# Building a minibinder around a phenylalanine

Let us begin with one phenylalanine. It lay on a helix of our target, a Nudix hydrolase domain-containing protein from Thermoprotei, and several side chains of a 66-residue minibinder gathered around it.

The target: MVVKERKLIFKGNKISVIVEEILGRRGIYKAEIVEHPGAVVILPLKNDKIIMVKQHRPAIRGVLLELPAGTLEPGENPYSCAMRELEEETGYKAGRLELLGSFYASPGYSSEKLYAFLAEKLTQGEKKPEIDEDISVLEIEEDRVLEMVKRGEIEDSKTLSTLFLFYTKKKFS

The starting binder: GESIEELARRMLATVDYEEFRRLAAEILRELEERGDPEFASFFRAMLPPIEDAQFPEERRRRRRRR

The two are predicted to dock like this:
């Protein structure tokens, strides 16, 4: 595939919107692209409980139950980002941080790549949510989280993907 | 053979819808062979919202073709 033309439409604090004219295998088409620096999703495990957050999401005008997550800063590697975002959103520091896998949020239009981590051996740190974040922290039993998934009570795809990686590892490794 | 954990990582990481579908089916077959209906139920519950988020255009096309 060859990019014939690229036009920046909007440049925001976290994302840019771009239109590209692409010569693909079946001809020329236009692609609407959201460029995003990437993000982390963290599963903080405290004994038999998973630490989750209720996050206000303006785009859906609602609150979702999610794993802690955050956007990479310029030059920041995913491990550093995961440690920073976990502490900022929940107040915990991880004694052990393991990459579970990575995936794209919605590759049909977004470059956002997510790195999913398991965080263990948690210790108390300092909670510093951003001014635009309205976050409540919850500690939920692992078995309860599994039931919530089965009942469709967890709707956030990055959270579901990370939970899937975690439970698959726990069950079959 | 490839472990279920490795299949799961590949399924989530791929940007190819047909590969996503193939890997999902392979995971279900492995879960059935191991006799793990509880985990198979968990996987079946979470797969559609993941698929819809990652491949919304491809899911819509399949529904129209049926």
């Amino acid at each position: 595939m060859v990019v014939k033309e690229r036009k920046l439409i909007f440049k925001g604090n976290k994302i840019s919107v771009i239109v590209e004219e692409i010569l693909g295998r079946r001809g020329i088409y236009k692609a609407e692209i959201v460029e995003h620096p990437g993000a982390v999703v963290i599963l903080p495990l405290k004994n038999d409980k998973i630490i989750m957050v209720k996050q206000h999401r303006p785009a859906i005008r609602g609150v979702l139950l999610e794993l802690p997550a955050g956007t990479l800063e310029p030059g920041e590697n995913p491990y550093s980002c995961a440690m920073r975002e976990l502490e900022e959103e929940t107040g915990y520091k991880a004694g052990r941080l393991e990459l579970l896998g990575s995936f794209y949020a919605s590759p049909g239009y977004s470059s956002e790549k997510l790195y999913a981590f398991l965080a263990e051996k948690l210790t108390q740190g300092e909670k510093k949510p951003e001014i635009d974040e309205d976050i409540s922290v919850l500690e939920i039993e692992e078995d309860r989280v599994l039931e919530m998934v089965k009942r469709g009570e967890i709707e956030d795809s990055k959270t579901l993907s990370t939970l899937f990686l975690f439970y698959t590892k726990k069950k079959f490794s | 053979g490839e472990s279920i954990e490795e299949l799961a990582r590949r399924m989530l990481a791929t940007v190819d819808y047909e590969e996503f579908r193939r890997l999902a089916a392979e995971i279900l077959r492995e879960l059935e062979e191991r006799g793990d209906p509880e985990f198979a139920s968990f996987f079946r519950a979470m797969l559609p919202p993941i698929e819809d988020a990652q491949f919304p255009e491809e899911r819509r096309r399949r529904r129209r073709r049926r």

That residue was the target's Phe164, contacted by the binder's first and third helices. Each step mutated the working design, our best binder so far, and was compared with it. All structures and effects on binding came from computation, not experiment. Mutated residues are always the binder's, and the partners they touch are the target's.

## Ala8→Trp + Leu12→Gln

Predicted affinity for Ala8→Trp + Leu12→Gln fell sharply. In the first helix, Leu12 had touched Phe103, Ser161, Phe164 and Leu165; glutamine kept Phe103 and hydrogen-bonded to Ser161. Trp8 reached Ser161 as well as Phe164, while the binder's Met11 lost Phe164. Crowding, lost hydrophobic contact or both could explain the drop.

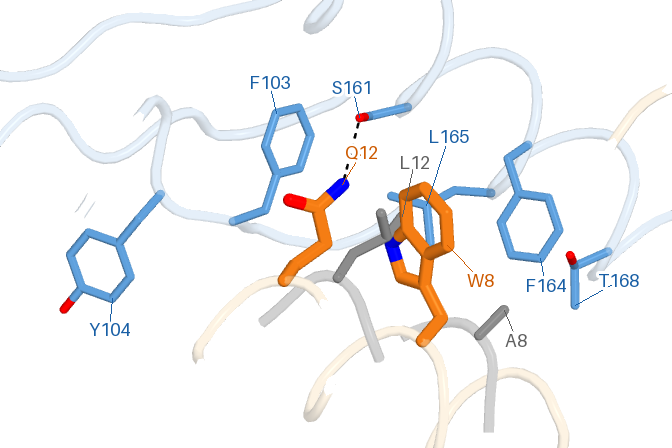
Ala8→Trp + Leu12→Gln near Phe103, Ser161 and Phe164, with old side chains gray, new ones orange and target residues blue. The close-ups each come from a single predicted structure, whose polar contacts are dashed; only those that persist from model to model count as bonds in the text.

## Leu31→Val + Ile50→Thr

Leu31→Val + Ile50→Thr was predicted to be highly unfavorable for binding. Leu31, in the second helix, had rested against Phe172, and Ile50, in the third, against Leu160 and Ser161. Both mutations trimmed hydrophobic side chains, but the variant could not be placed reliably, so its contacts were unknown.

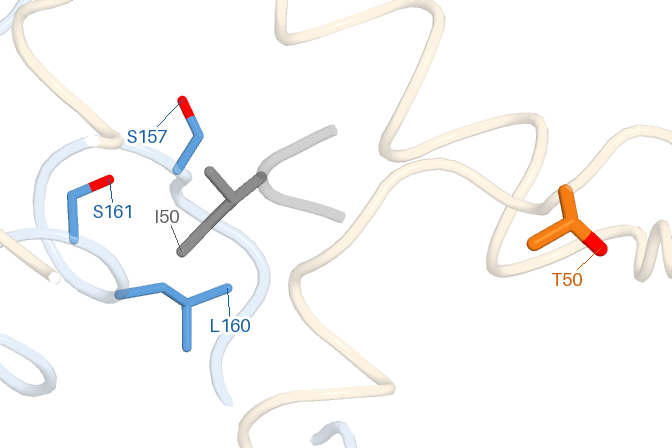
Ile50→Thr near Ser157, Leu160 and Ser161, with the variant laid onto the earlier pose.

## Phe42→Tyr + Ala53→Trp

For Phe42→Tyr + Ala53→Trp, the model gave severely impaired binding. In the third helix, Phe42 had nestled among Leu146, Val149, Phe164 and Tyr167, and Ala53's backbone had hydrogen-bonded to Ser106. Perhaps the added hydroxyl or the bulky indole did not fit; no trustworthy pose emerged to tell us.

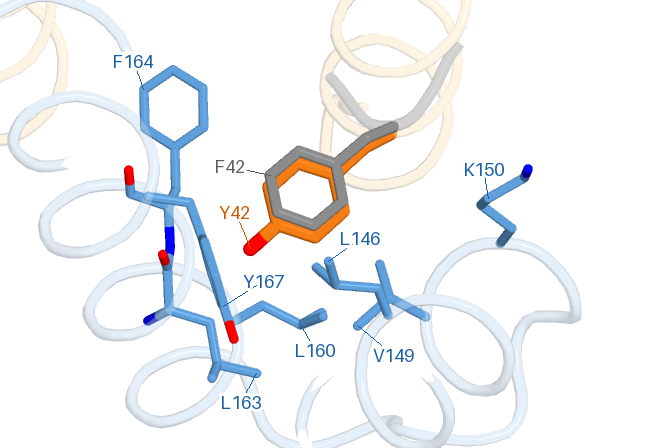
Phe42→Tyr among Leu146, Val149, Phe164 and Tyr167.

## Val15→Thr + Ser41→Glu

Val15→Thr + Ser41→Glu, assessed against the target, brought a predicted gain in affinity. Thr15, in a loop, preserved valine's contacts with Tyr104 and Pro107. In the third helix, Ser41 had only grazed Lys150, whereas glutamate lay against it, plausibly helped by their opposite charges. We could not yet separate the two, and both entered the working design.

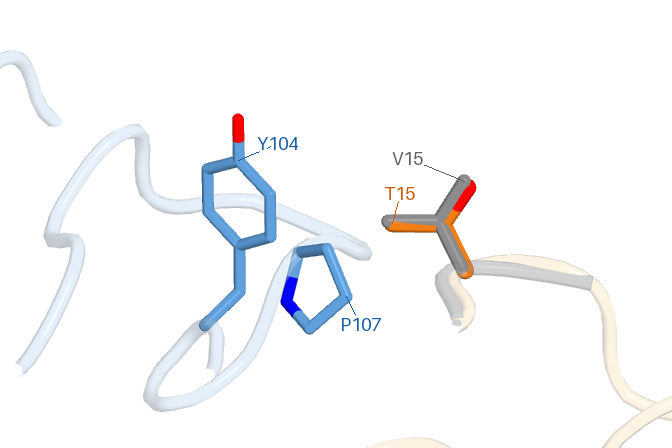
Val15→Thr beside Tyr104 and Pro107.

## Asp36→Tyr + Ala45→Leu

With Asp36→Tyr + Ala45→Leu, computed affinity diminished. Loop residue Asp36 gave up its salt bridge to Lys171 for tyrosine's contacts with Lys171 and Phe172, while Leu45 touched Lys150 as alanine had. The binder's Glu5 also lost its salt bridge to Lys169. Extra bulk apparently did not repay the lost charge pairs.

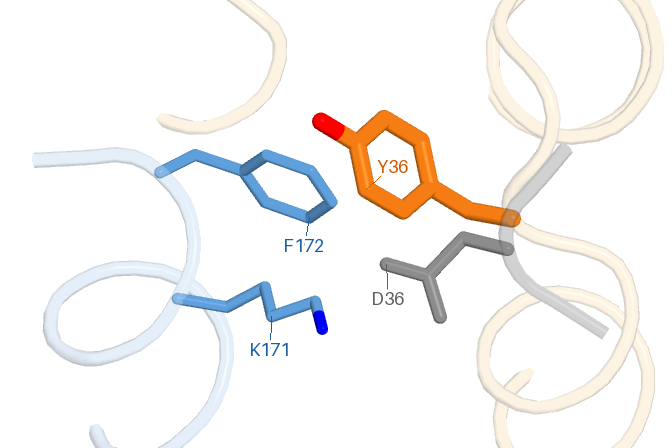
Asp36→Tyr beside Lys171 and Phe172.

## Ile4→Thr + Ala13→Gln

The Ile4→Thr + Ala13→Gln variant was expected to bind more weakly. Notice that it added contacts along the first helix: Thr4 kept Phe172 and reached Thr168, and Gln13 hydrogen-bonded to Ser102, which alanine had only skimmed. But the binder's Thr15 lost Tyr104, and threonine offered Phe172 a less hydrophobic partner, either of which may have mattered more.

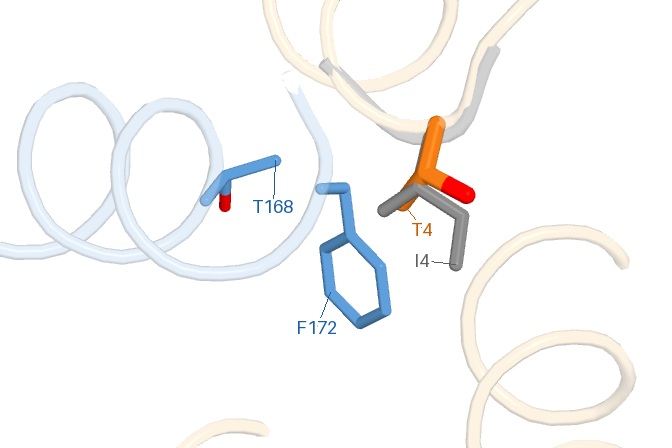
Ile4→Thr beside Thr168 and Phe172.

## Met46→Val

Predicted affinity for Met46→Val went up, and valine joined the working design. It touched Leu160 and Phe164 from the third helix, just as methionine had. Around it, the binder's Leu12 picked up Phe164, Ile27 let go of it, and Ala45 left Lys150. A compact, less flexible side chain may have let the helices settle better.

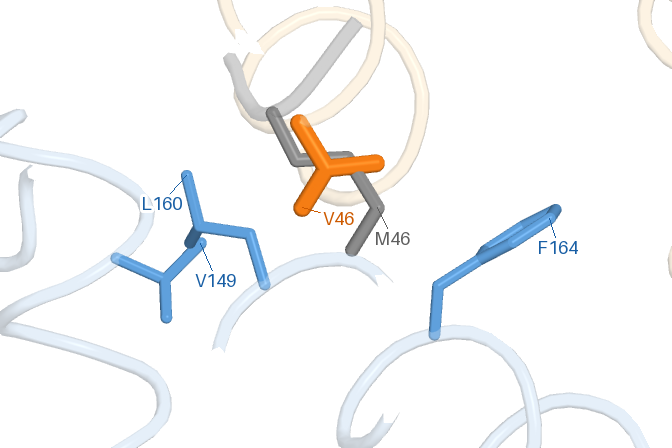
Met46→Val near Val149, Leu160 and Phe164.

## Phe42→Met + Pro56→His

Phe42→Met + Pro56→His was about neutral for predicted binding and was not kept. Methionine retained Leu146, Val149 and Phe164, trading Tyr167 for Lys150, so a flexible hydrophobic chain seemed able to replace the ring. In the fourth helix, Pro56 had scarcely reached Ser106, and histidine found no lasting partner.

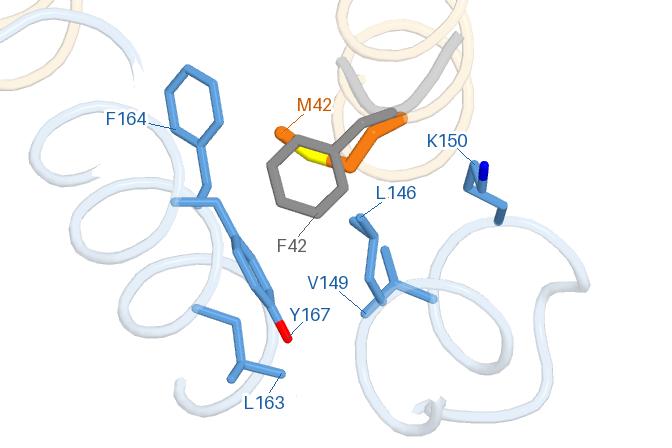
Phe42→Met among Leu146, Val149, Lys150, Phe164 and Tyr167.

## Arg9→Phe + Asp36→Glu

The model left binding essentially unaltered for Arg9→Phe + Asp36→Glu. Phe9 leaned from the first helix onto Gly101, which arginine had merely brushed. Glu36 preserved the Lys171 salt bridge and added Phe172, suggesting that either acid could serve there. The working design stood.

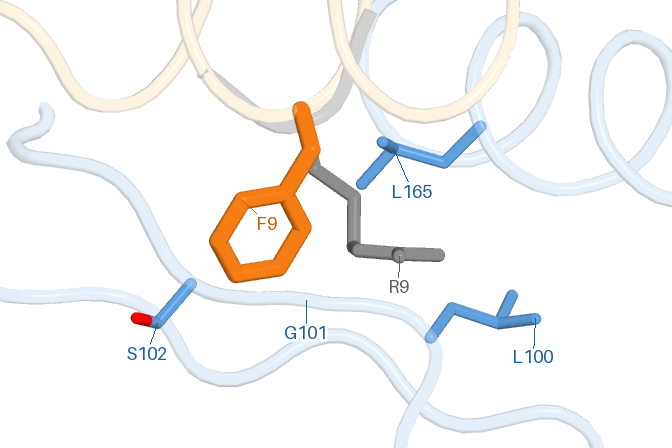
Arg9→Phe near Leu100, Gly101 and Leu165.

## Pro49→Gly + Gln54→Arg

Pro49→Gly + Gln54→Arg produced no real change in computed affinity and was set aside. In the third helix, glycine gave up most of proline's contact with Leu160. Arg54 hydrogen-bonded to the backbone of Tyr104, where glutamine had hardly touched. A loss and a gain may have cancelled, or neither mattered much.

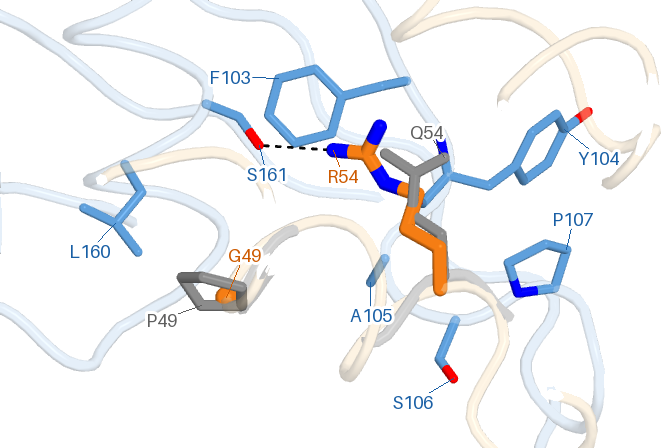
Pro49→Gly + Gln54→Arg near Tyr104, Ser106 and Leu160.

## Ala53→Val + Pro56→Asp

With Ala53→Val + Pro56→Asp, modelled affinity was greatly diminished. Neither new residue held onto the target, and the backbone hydrogen bond to Ser106 vanished. The binder's Pro49 and Ile50 also came away from Leu160. Both enlargements of Ala53 had now accompanied large losses, hinting at limited room, although neither was tested alone.

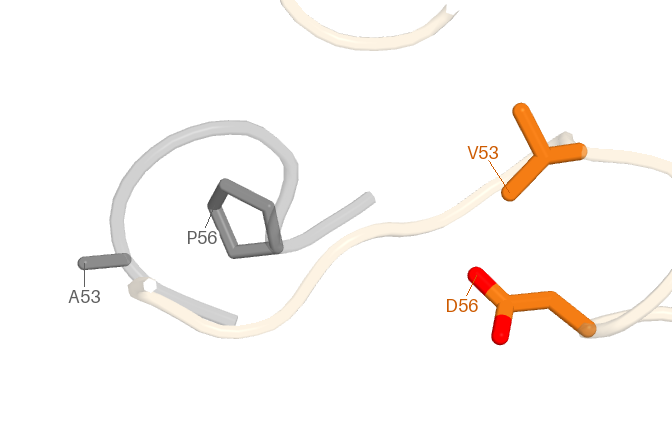
Ala53→Val + Pro56→Asp, with the old binder laid onto the new pose and no target residue near enough to draw.

## Ala8→Ile

The Ala8→Ile variant was predicted to bind more weakly. Isoleucine touched the same Phe164 and Thr168 as alanine, but the binder's Glu5 lost its salt bridge and Glu41 left Lys150. This lone mutation suggested, in keeping with the earlier tryptophan, that bulk here disturbed how the first helix sat.

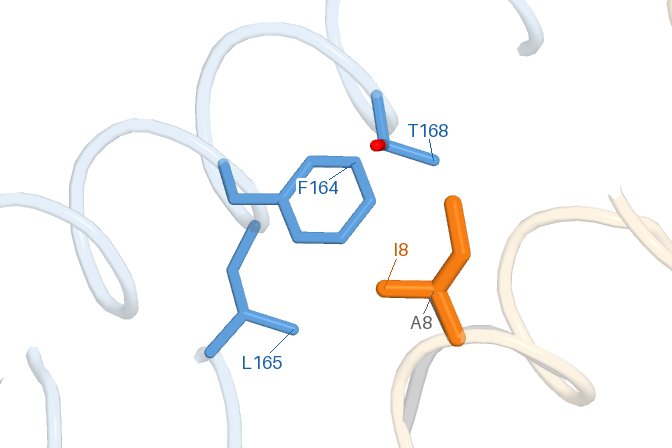
Ala8→Ile beside Phe164, Leu165 and Thr168.

## Glu5→Asp + Arg34→Leu

Predicted affinity for Glu5→Asp + Arg34→Leu stayed about the same, so we carried neither forward. The shorter Asp5 exchanged the Lys169 salt bridge for a hydrogen bond to that residue's backbone and touched Ser173. In the second helix, Leu34 covered Phe172 as arginine had, so nonpolar contact seemed sufficient there.

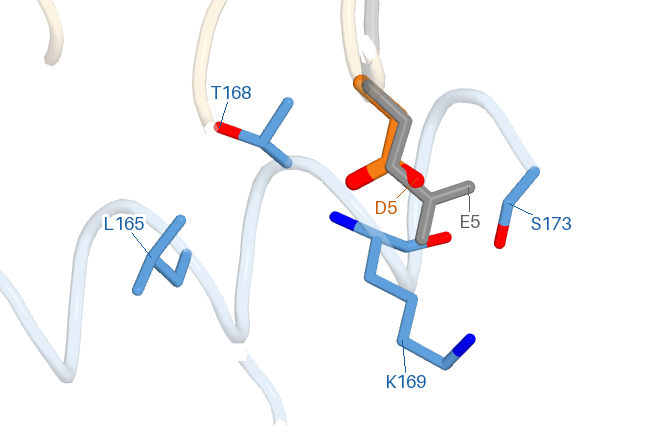
Glu5→Asp near Lys169 and Ser173.

## Pro37→Thr + Gln54→Lys

Pro37→Thr + Gln54→Lys was favorable for predicted binding, and both joined the working design. Lys54 donated a hydrogen bond to the Tyr104 backbone, which glutamine had lacked. Position 37, in the third helix, had no stable target contact before or after, though neighboring Asp36 added packing against Lys171. Arginine had made the same hydrogen bond without a net gain, so we could not credit lysine alone.

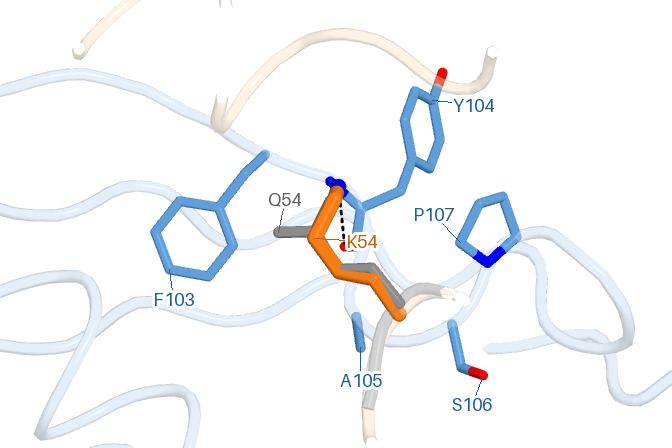
Gln54→Lys near Tyr104, Ser106 and Pro107.

## Thr15→Ser + Phe43→Trp

For Thr15→Ser + Phe43→Trp, the model indicated impaired binding. Serine, lacking threonine's methyl group, kept Pro107 but lost Tyr104. Trp43 still met Phe164 from the third helix, but the binder's Leu12 lost Phe103 and Phe164. Too little bulk in the loop, or too much beside Phe164, may have been responsible.

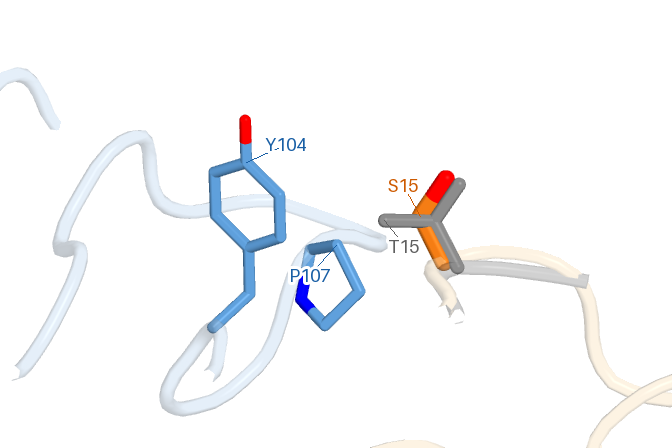
Thr15→Ser beside Tyr104 and Pro107.

## Arg9→His + Leu23→Ala

Arg9→His + Leu23→Ala showed no appreciable change in predicted affinity and was not adopted. Histidine hydrogen-bonded to the Leu100 backbone and lay against Leu165, both marginal contacts for arginine. Position 23, in the second helix, engaged the target with neither side chain. Again, new contacts at position 9 brought no evident benefit.

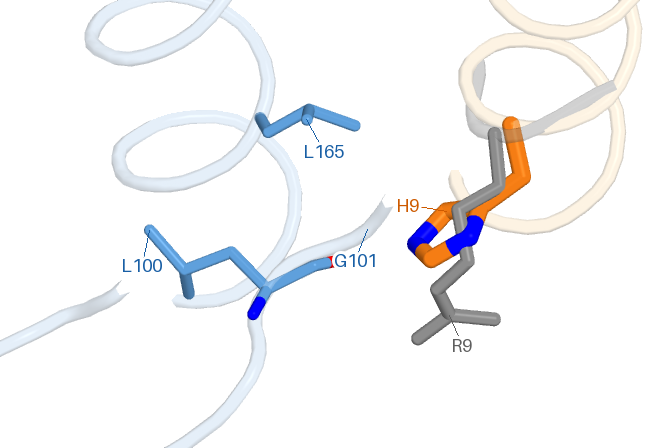
Arg9→His near Leu100, Gly101 and Leu165.

## Glu41→Ser

With Glu41→Ser, computed affinity was roughly retained, and the working design kept its glutamate. The restored serine only grazed Lys150, and the binder's Asp36 lost its packing against Lys171. This reversal suggested that the earlier paired gain owed more to Thr15, although the surrounding design had since changed.

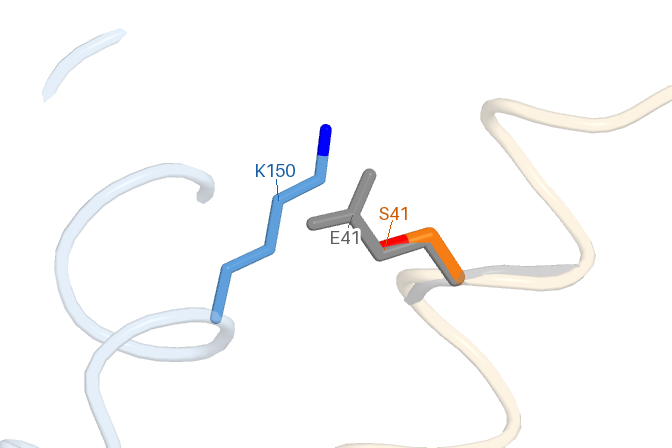
Glu41→Ser beside Lys150.

## What this target wants

The best design carried Val15→Thr + Pro37→Thr + Ser41→Glu + Met46→Val + Gln54→Lys. It had a confidently modelled interface and far better predicted binding than the start.

Its sequence: GESIEELARRMLATTDYEEFRRLAAEILRELEERGDTEFAEFFRAVLPPIEDAKFPEERRRRRRRR

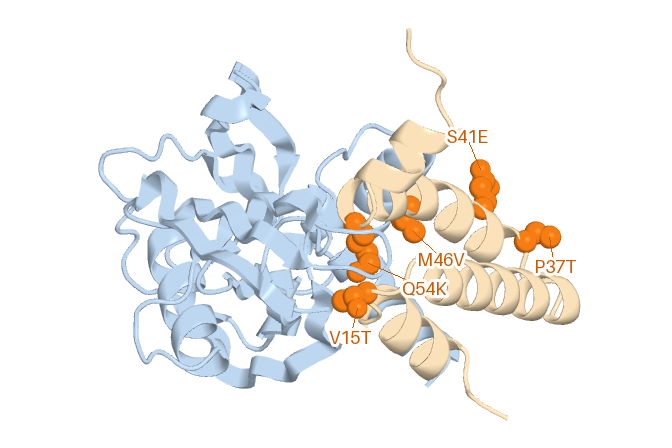
The final complex, with the target pale blue, the binder pale orange and side chains that differ from the start as orange spheres.

So what did the predictions favor? At the center, they favored a closely fitted hydrophobic surface over the target's Phe164 and Leu160: small Ala8 and compact Val46, each supported by a single mutation, alongside Met11, Leu12, Phe43 and Ile50. Binder position 42 took phenylalanine or methionine, while Ile4, Leu31 and Phe39 covered the target's Phe172.

Around the edge, they favored threonine at binder position 15 against Tyr104 and Pro107, an acid at 36 facing Lys171, and alanine at 53, its backbone bonded to Ser106. Lys54 came with a gain shared with Thr37, while positions 9 and 41 appeared tolerant.

They argued against bulk at position 8 and, less certainly because those mutations came in pairs, against enlarging 43 or 53, making 4, 12, 42 or 50 more polar, or removing the charge at 36. Extra contacts alone were a poor guide; the better designs added polar residues at the rim while keeping the hydrophobic center snug.